# Nanobody replacements against a bacterial mRNA interferase

The target was a bacterial mRNA interferase: MTVGKPFRGVVVEVGFDPVVGHEQGKSRPCIVVQNDIGNRFSSTTIVVPLTDASHIKKPFPVYVLIRKGDGGLKKDSYALCDQVRVVDQQRFRGVYGTLAPANMSAVDQALRVSLGL

The starting nanobody, numbered sequentially along its chain, was: QVQLQESGGGLVQAGGSLRLSCAASGRTFLINAMGWFRQAPGKEREFVAAIYWVTGDTYDADSVKGRFAISRDNAKNTVYLQMNSLKPEDTAVYYCAARWLGRNIRSAEEYDYWGQGTQVTVSS

Backbone model:
Amino acid sequence: MTVGKPFRGVVVEVGFDPVVGHEQGKSRPCIVVQNDIGNRFSSTTIVVPLTDASHIKKPFPVYVLIRKGDGGLKKDSYALCDQVRVVDQQRFRGVYGTLAPANMSAVDQALRVSLGL
Amino acid sequence: QVQLQESGGGLVQAGGSLRLSCAASGRTFLINAMGWFRQAPGKEREFVAAIYWVTGDTYDADSVKGRFAISRDNAKNTVYLQMNSLKPEDTAVYYCAARWLGRNIRSAEEYDYWGQGTQVTVSS
């Protein structure tokens, strides 16, 4: 087990660059979904962003509900499994915790659907 | 690698106050929690207070509840321990610690990075 190396299922706060003009980059929780060989040997990883579930009225089938407390999250959140992104690990702004295996399995299934696998 | 440097220790009269600081440097973007532990001569290291880095949630040992408060300044990568109403039994070396991940924020075994410690002496 490697201290300070992200692994699949860890929940991290990720900062994003501003998109246009004077917009400020926002941060949000994300689930690391890259395989652990990639996580061990690359400076980048692959993440799925989480958003506050209270902001989603009609979730898509590939949104996975993660209850408050799991992964260290303070709010019920949806993992937006259609919004897979690559990020440099230096964009991390801290660590929330680790997602429970059952929720990670649900995320795995949603990713298969999203990616047509 | 995370490096931790404590400051703010010293000698204080019973009933007085001190504020400890702990500056973190290095790969601080991979921290789950930071905390303070203390060790008096002849005793085991004991949990004092901790804070989750991203959420700001705090936890205190019962022996210091209401007297000590942990806080953070993420822009400076620094945590603070405000110690009020100090007692002679608070005399100890105070250690700052940080962890990557863990399940029991009070458990010293789960902390990966440690400072050198700062002495706090409370005279009666």

Every structure here was computed, so take each effect on binding as a prediction, not a measurement.

1. When p.Asp57Tyr was engineered into the starting binder, the target was predicted to find it a far looser partner. Asp57, in CDR2, had formed a salt bridge with target Lys74, and the variant had no reliable binding pose. Losing that charge pair, or fitting in a bulky ring, probably caused the drop. The starting design remained the incumbent.

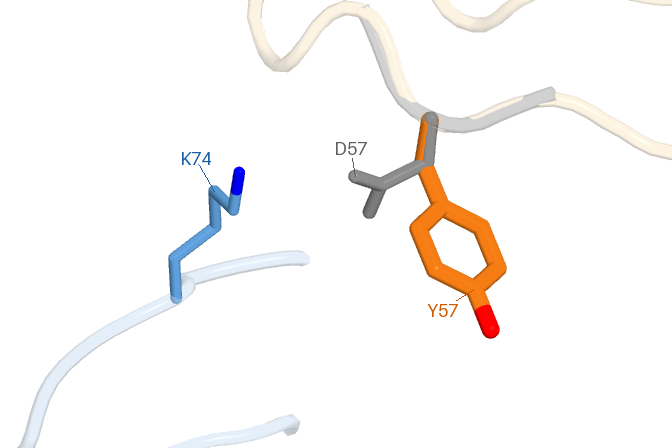
The replacement p.Asp57Tyr is laid onto the earlier pose beside target Lys74, with the old side chain gray, the new one orange and the target blue. Each close-up shows one of several predicted models, with close polar atoms joined by dashes; a bond that most other predictions lack is treated as absent in the text.

2. Where p.Phe29His + p.Thr55Phe + p.Trp100Leu + p.Asp112Trp was made, predicted affinity fell steeply. In the incumbent, Phe29 of CDR1 rested on target Gln89, Gln90 and Phe92, and Thr55 of CDR2 on target Lys74 and Tyr96. In CDR3, Trp100 covered target Val3 through Phe7 and Val95, while Asp112 met target Val3. The variant could not be placed with confidence, and with all three loops altered, no single replacement could be blamed.

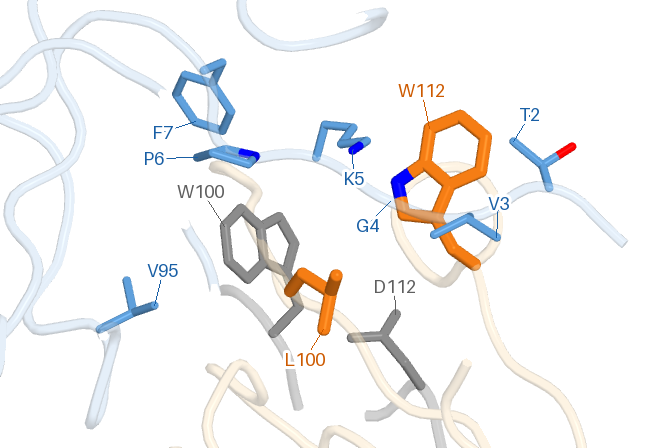
The replacements p.Trp100Leu + p.Asp112Trp appear with target Thr2 through Phe7 and Val95.

3. Taken as a pair, p.Trp53Asp + p.Val54Lys appeared to disfavor predicted binding strongly. In CDR2, Trp53 had only grazed target Arg93 and Gly94, whereas Val54 sat against target Glu13, Gly94 and Tyr96. The new charges might have seemed to complement the target's Arg93 and Glu13, but no dependable complex emerged. Partly burying a long, charged lysine in place of valine may have been costly.

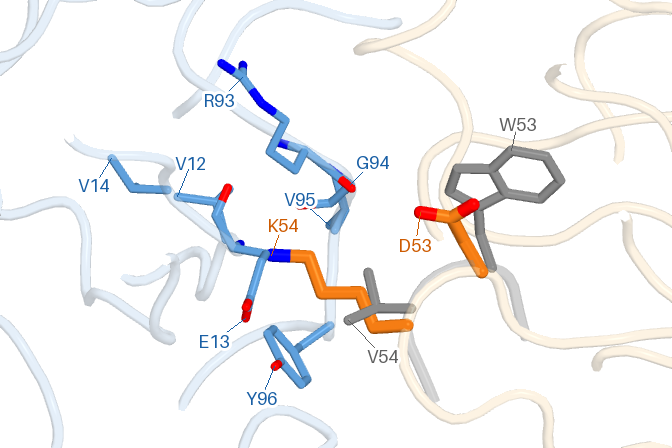
The replacements p.Trp53Asp + p.Val54Lys are overlaid on the earlier pose near target Glu13, Arg93, Gly94 and Tyr96.

4. The binder with p.Leu30Met was a stronger predicted hit than the incumbent. In CDR1, leucine had packed only against target Phe92; methionine kept that contact and also reached target Gly4, Pro6 and Val95. Its longer, flexible chain plausibly fitted this largely nonpolar patch better. Elsewhere, binder Arg27 gained a hydrogen bond to the backbone of target Gly4, while binder Trp100 and Leu101 lost touch with target Pro6 and Val10, respectively. Met30 was carried forward.

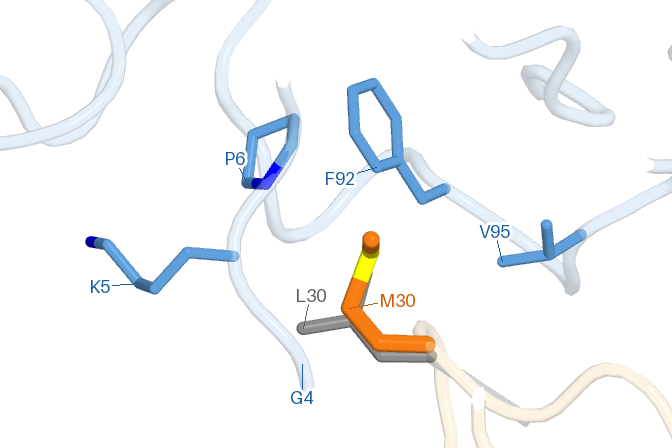
The replacement p.Leu30Met is shown among target Gly4, Lys5, Pro6, Phe92 and Val95.

5. The set p.Phe29Tyr + p.Met30Gln + p.Thr55Ser + p.Asp112Asn yielded a binder expected to grip the target far less firmly than the incumbent. Its pose was too uncertain to show what became of the old contacts, including those with target Phe92, Tyr96 and Val3. Glutamine put a polar amide where binder Met30 had met nonpolar groups, a plausible liability that this design did not isolate.

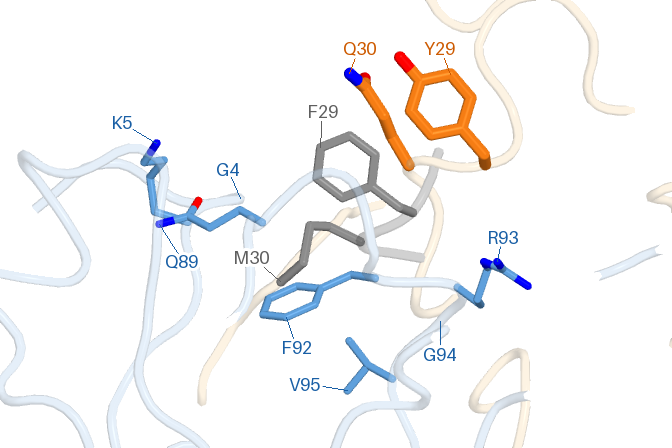
The replacements p.Phe29Tyr + p.Met30Gln are drawn with target Gly4, Gln89, Phe92, Gly94 and Val95.

6. When p.Phe29Asn + p.Ile31Met + p.Arg103Lys + p.Tyr113Trp was built in, the target was predicted to find the binder a tighter partner. In CDR1, Asn29 added a hydrogen bond to the backbone of target Gln89, while keeping the contact with target Phe92 and the main-chain bond to target Gly94. Binder Met31 preserved the main-chain bond to target Val95. In CDR3, position 103 made no lasting contact before or after, but Trp113 settled against target Val3, which tyrosine had merely brushed. Asn29 and Trp113 were plausible contributors, though neither was tested alone here. All four replacements entered the incumbent.

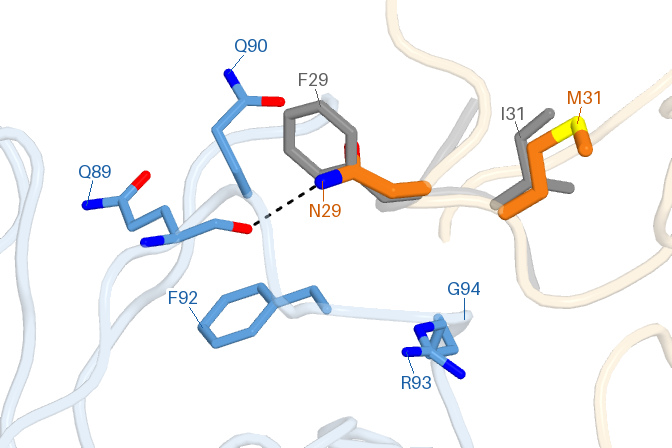
The replacements p.Phe29Asn + p.Ile31Met appear with target Gln89, Gln90 and Phe92 through Gly94.

7. Where p.Trp113Val was made, computed affinity slipped. The binder's tryptophan had leaned on target Val3, whereas valine held no steady contact. It was probably too short to reach the target's N-terminal segment, and Trp113 stayed.

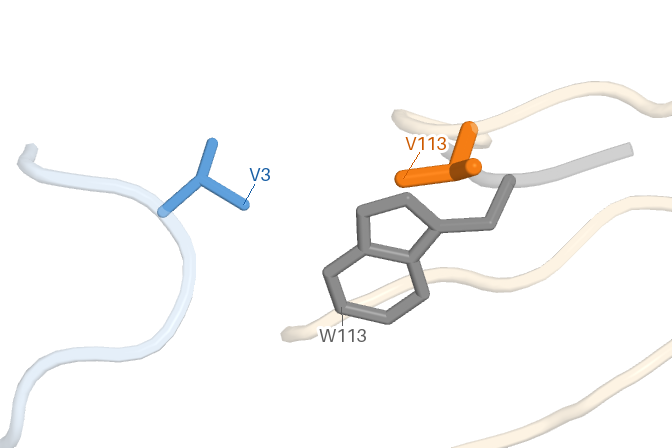
The replacement p.Trp113Val is shown with target Val3.

8. Taken together, p.Thr55Ile + p.Trp100Phe appeared to favor modelled binding. Binder Ile55 touched target Lys74 and Tyr96 as threonine had, perhaps offering a better nonpolar match to the lysine's carbon chain and the aromatic ring. Binder Phe100 retained target Val3, Gly4, Phe7 and Val95, and traded Lys5 for Met1. Binder Met30 now also reached target Val12, and binder Trp113 reached target Gly4. The smaller ring may have let the surfaces settle closer, but the credit could not be divided. Both replacements were kept.

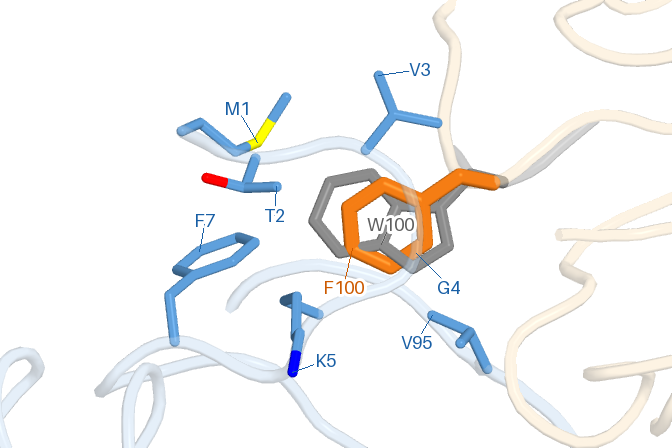
The replacement p.Trp100Phe is drawn with target Met1 through Lys5, Phe7 and Val95.

9. The binder with p.Trp113Ile was a weaker predicted hit than the incumbent. Tryptophan's packing against target Val3 and Gly4 disappeared, and isoleucine found no stable substitute. As with valine, hydrophobic character seemed insufficient without the reach of the large ring.

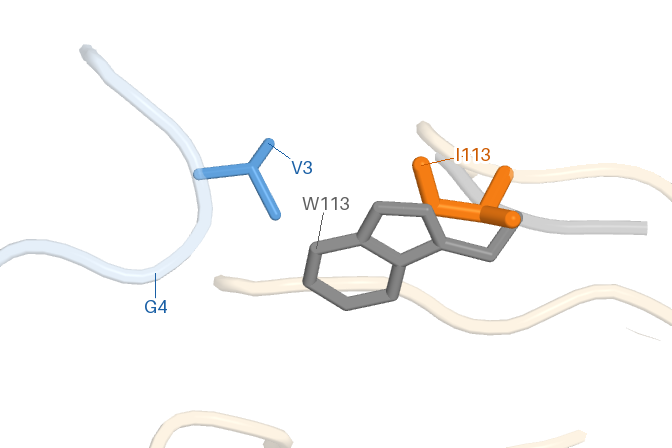
The replacement p.Trp113Ile appears with target Val3 and Gly4.

10. The pair p.Met30Asp + p.Asn32Tyr yielded a binder predicted to hold the target much less firmly than the incumbent. Binder Met30 had nestled among target Gly4, Pro6, Val12, Phe92 and Val95, and Asn32, also in CDR1, had hydrogen-bonded to the backbone of target Val95 and Tyr96. No convincing pose remained. A charge in the nonpolar patch, or a ring displacing the bonding amide, could each have been responsible.

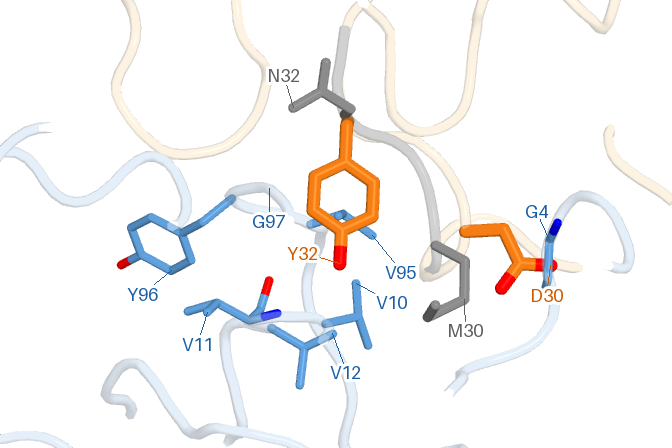
The replacements p.Met30Asp + p.Asn32Tyr are laid onto the earlier pose near target Gly4, Val12, Val95 and Tyr96.

11. When p.Val54Tyr was introduced, the target was expected to find the binder a much looser partner. Valine had fitted against target Glu13, Gly94 and Tyr96, while the variant had no well-defined placement. Because this replacement came alone, it suggested that this CDR2 site had little room for a large ring.

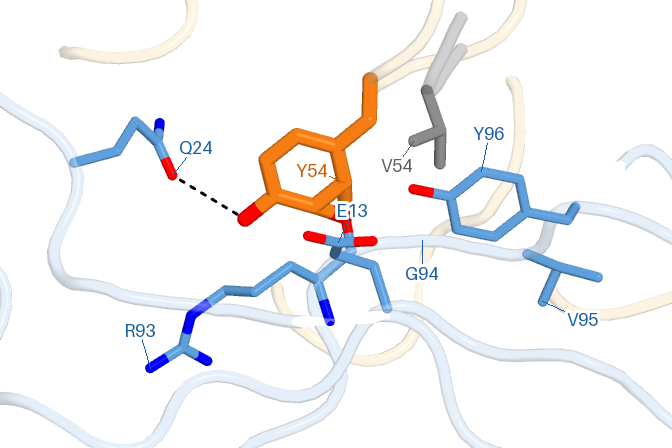
The replacement p.Val54Tyr is shown with target Glu13, Gln24 and Arg93 through Tyr96.

12. Where p.Met30Leu restored the original residue, predicted affinity declined. Leucine kept target Gly4, Phe92 and Val95 but missed Pro6 and Val12. Binder Asn32 gained packing against target Val95, while binder Trp113 lost target Gly4. This supported the inference that methionine's reach mattered, and Met30 stayed.

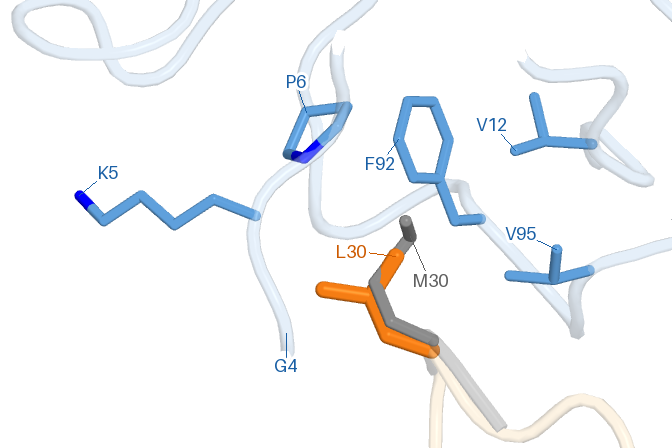
The replacement p.Met30Leu is drawn among target Gly4, Pro6, Val12, Phe92 and Val95.

13. Taken as a group, p.Arg27Ser + p.Met31Gly + p.Asn32Ser + p.Ile55Phe appeared to weigh heavily against computed binding. Binder Arg27 had sat near the like charge of target Lys5, but both it and binder Asn32 had hydrogen-bonded to the target's backbone. The serines may have fallen short, glycine may have loosened CDR1, or phenylalanine may have crowded target Lys74 and Tyr96. Without a trustworthy pose, the contacts could not settle which.

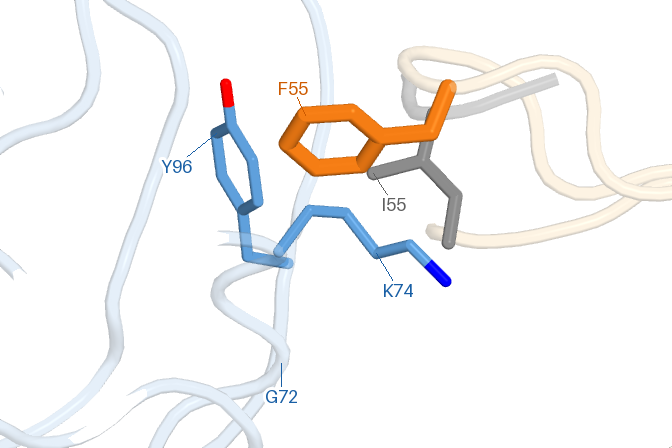
The replacement p.Ile55Phe is overlaid on the earlier pose beside target Gly72, Lys74 and Tyr96.

14. The binder with p.Val54Asn + p.Ile55Gln was a far weaker predicted hit than the incumbent. Both original CDR2 residues had rested on target Tyr96, and the variant's position on the target was uncertain. Polar amides, which are costly to strip of water, probably suited that surface less well than branched hydrocarbons.

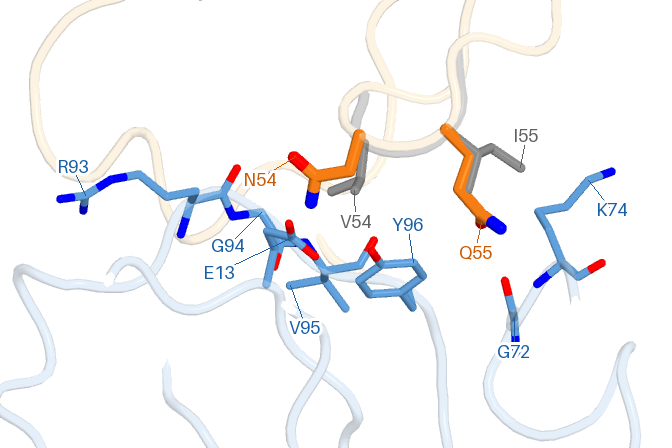
The replacements p.Val54Asn + p.Ile55Gln are laid onto the earlier pose near target Glu13, Lys74, Gly94 and Tyr96.

15. The set p.Arg27Glu + p.Val54Tyr + p.Ile55Lys + p.Leu101Ile yielded a binder modelled to grip far less firmly than the incumbent. Leu101, in CDR3, had lain against target Phe7, Val95 and Gly97, and no credible pose showed whether isoleucine could do likewise. Binder Tyr54 had already fared badly alone, Lys55 risked repelling target Lys74, and Glu27 could not donate arginine's hydrogen bond to target Gly4. The design therefore said little about position 101 itself.

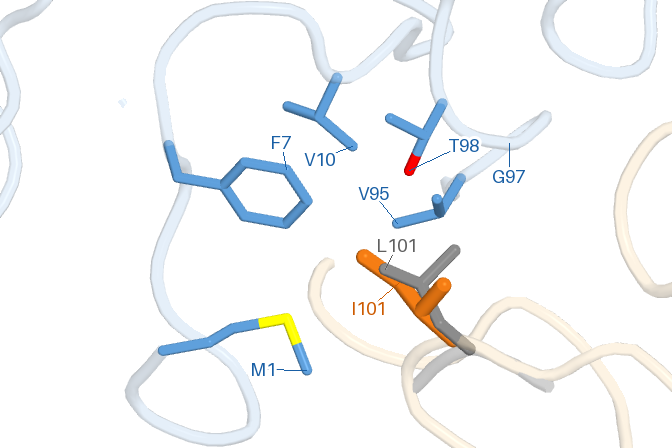
The replacement p.Leu101Ile is overlaid on the earlier pose with target Phe7, Val10, Val95 and Gly97.

The best overall was design 8, predicted to bind far better than the start. It carried p.Phe29Asn + p.Leu30Met + p.Ile31Met + p.Thr55Ile + p.Trp100Phe + p.Arg103Lys + p.Tyr113Trp.

Its sequence was: QVQLQESGGGLVQAGGSLRLSCAASGRTNMMNAMGWFRQAPGKEREFVAAIYWVIGDTYDADSVKGRFAISRDNAKNTVYLQMNSLKPEDTAVYYCAARFLGKNIRSAEEYDWWGQGTQVTVSS

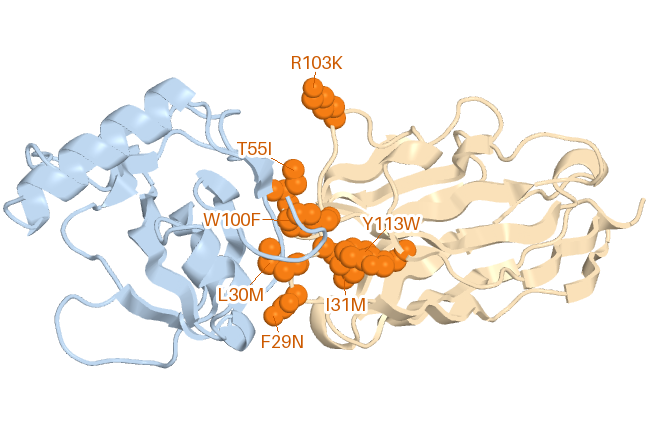
The whole final complex shows the target in pale blue and the binder in pale orange, with side chains that differ from the start as orange spheres.

So what did this target want? In CDR1, the predictions favored hydrogen bonds to the target's backbone, through the side chains of Arg27, Asn29 and Asn32 and the main chain at positions 29 and 31. They also favored a long, flexible, nonpolar Met30 against target Pro6, Val12, Phe92 and Val95. In CDR2, they favored compact, nonpolar Val54 and Ile55 against target Tyr96, with acidic Asp57 facing target Lys74. In CDR3, they favored hydrophobic Phe100 and Leu101 over target Phe7 and Val95, and a large Trp113 ring on target Val3 and Gly4.

Single replacements argued against tyrosine at binder positions 54 and 57, leucine at 30, and valine or isoleucine at 113. With less certainty, combined replacements argued against polar or charged residues at 30 and 54, long polar or aromatic ones at 55, and giving up Asn32.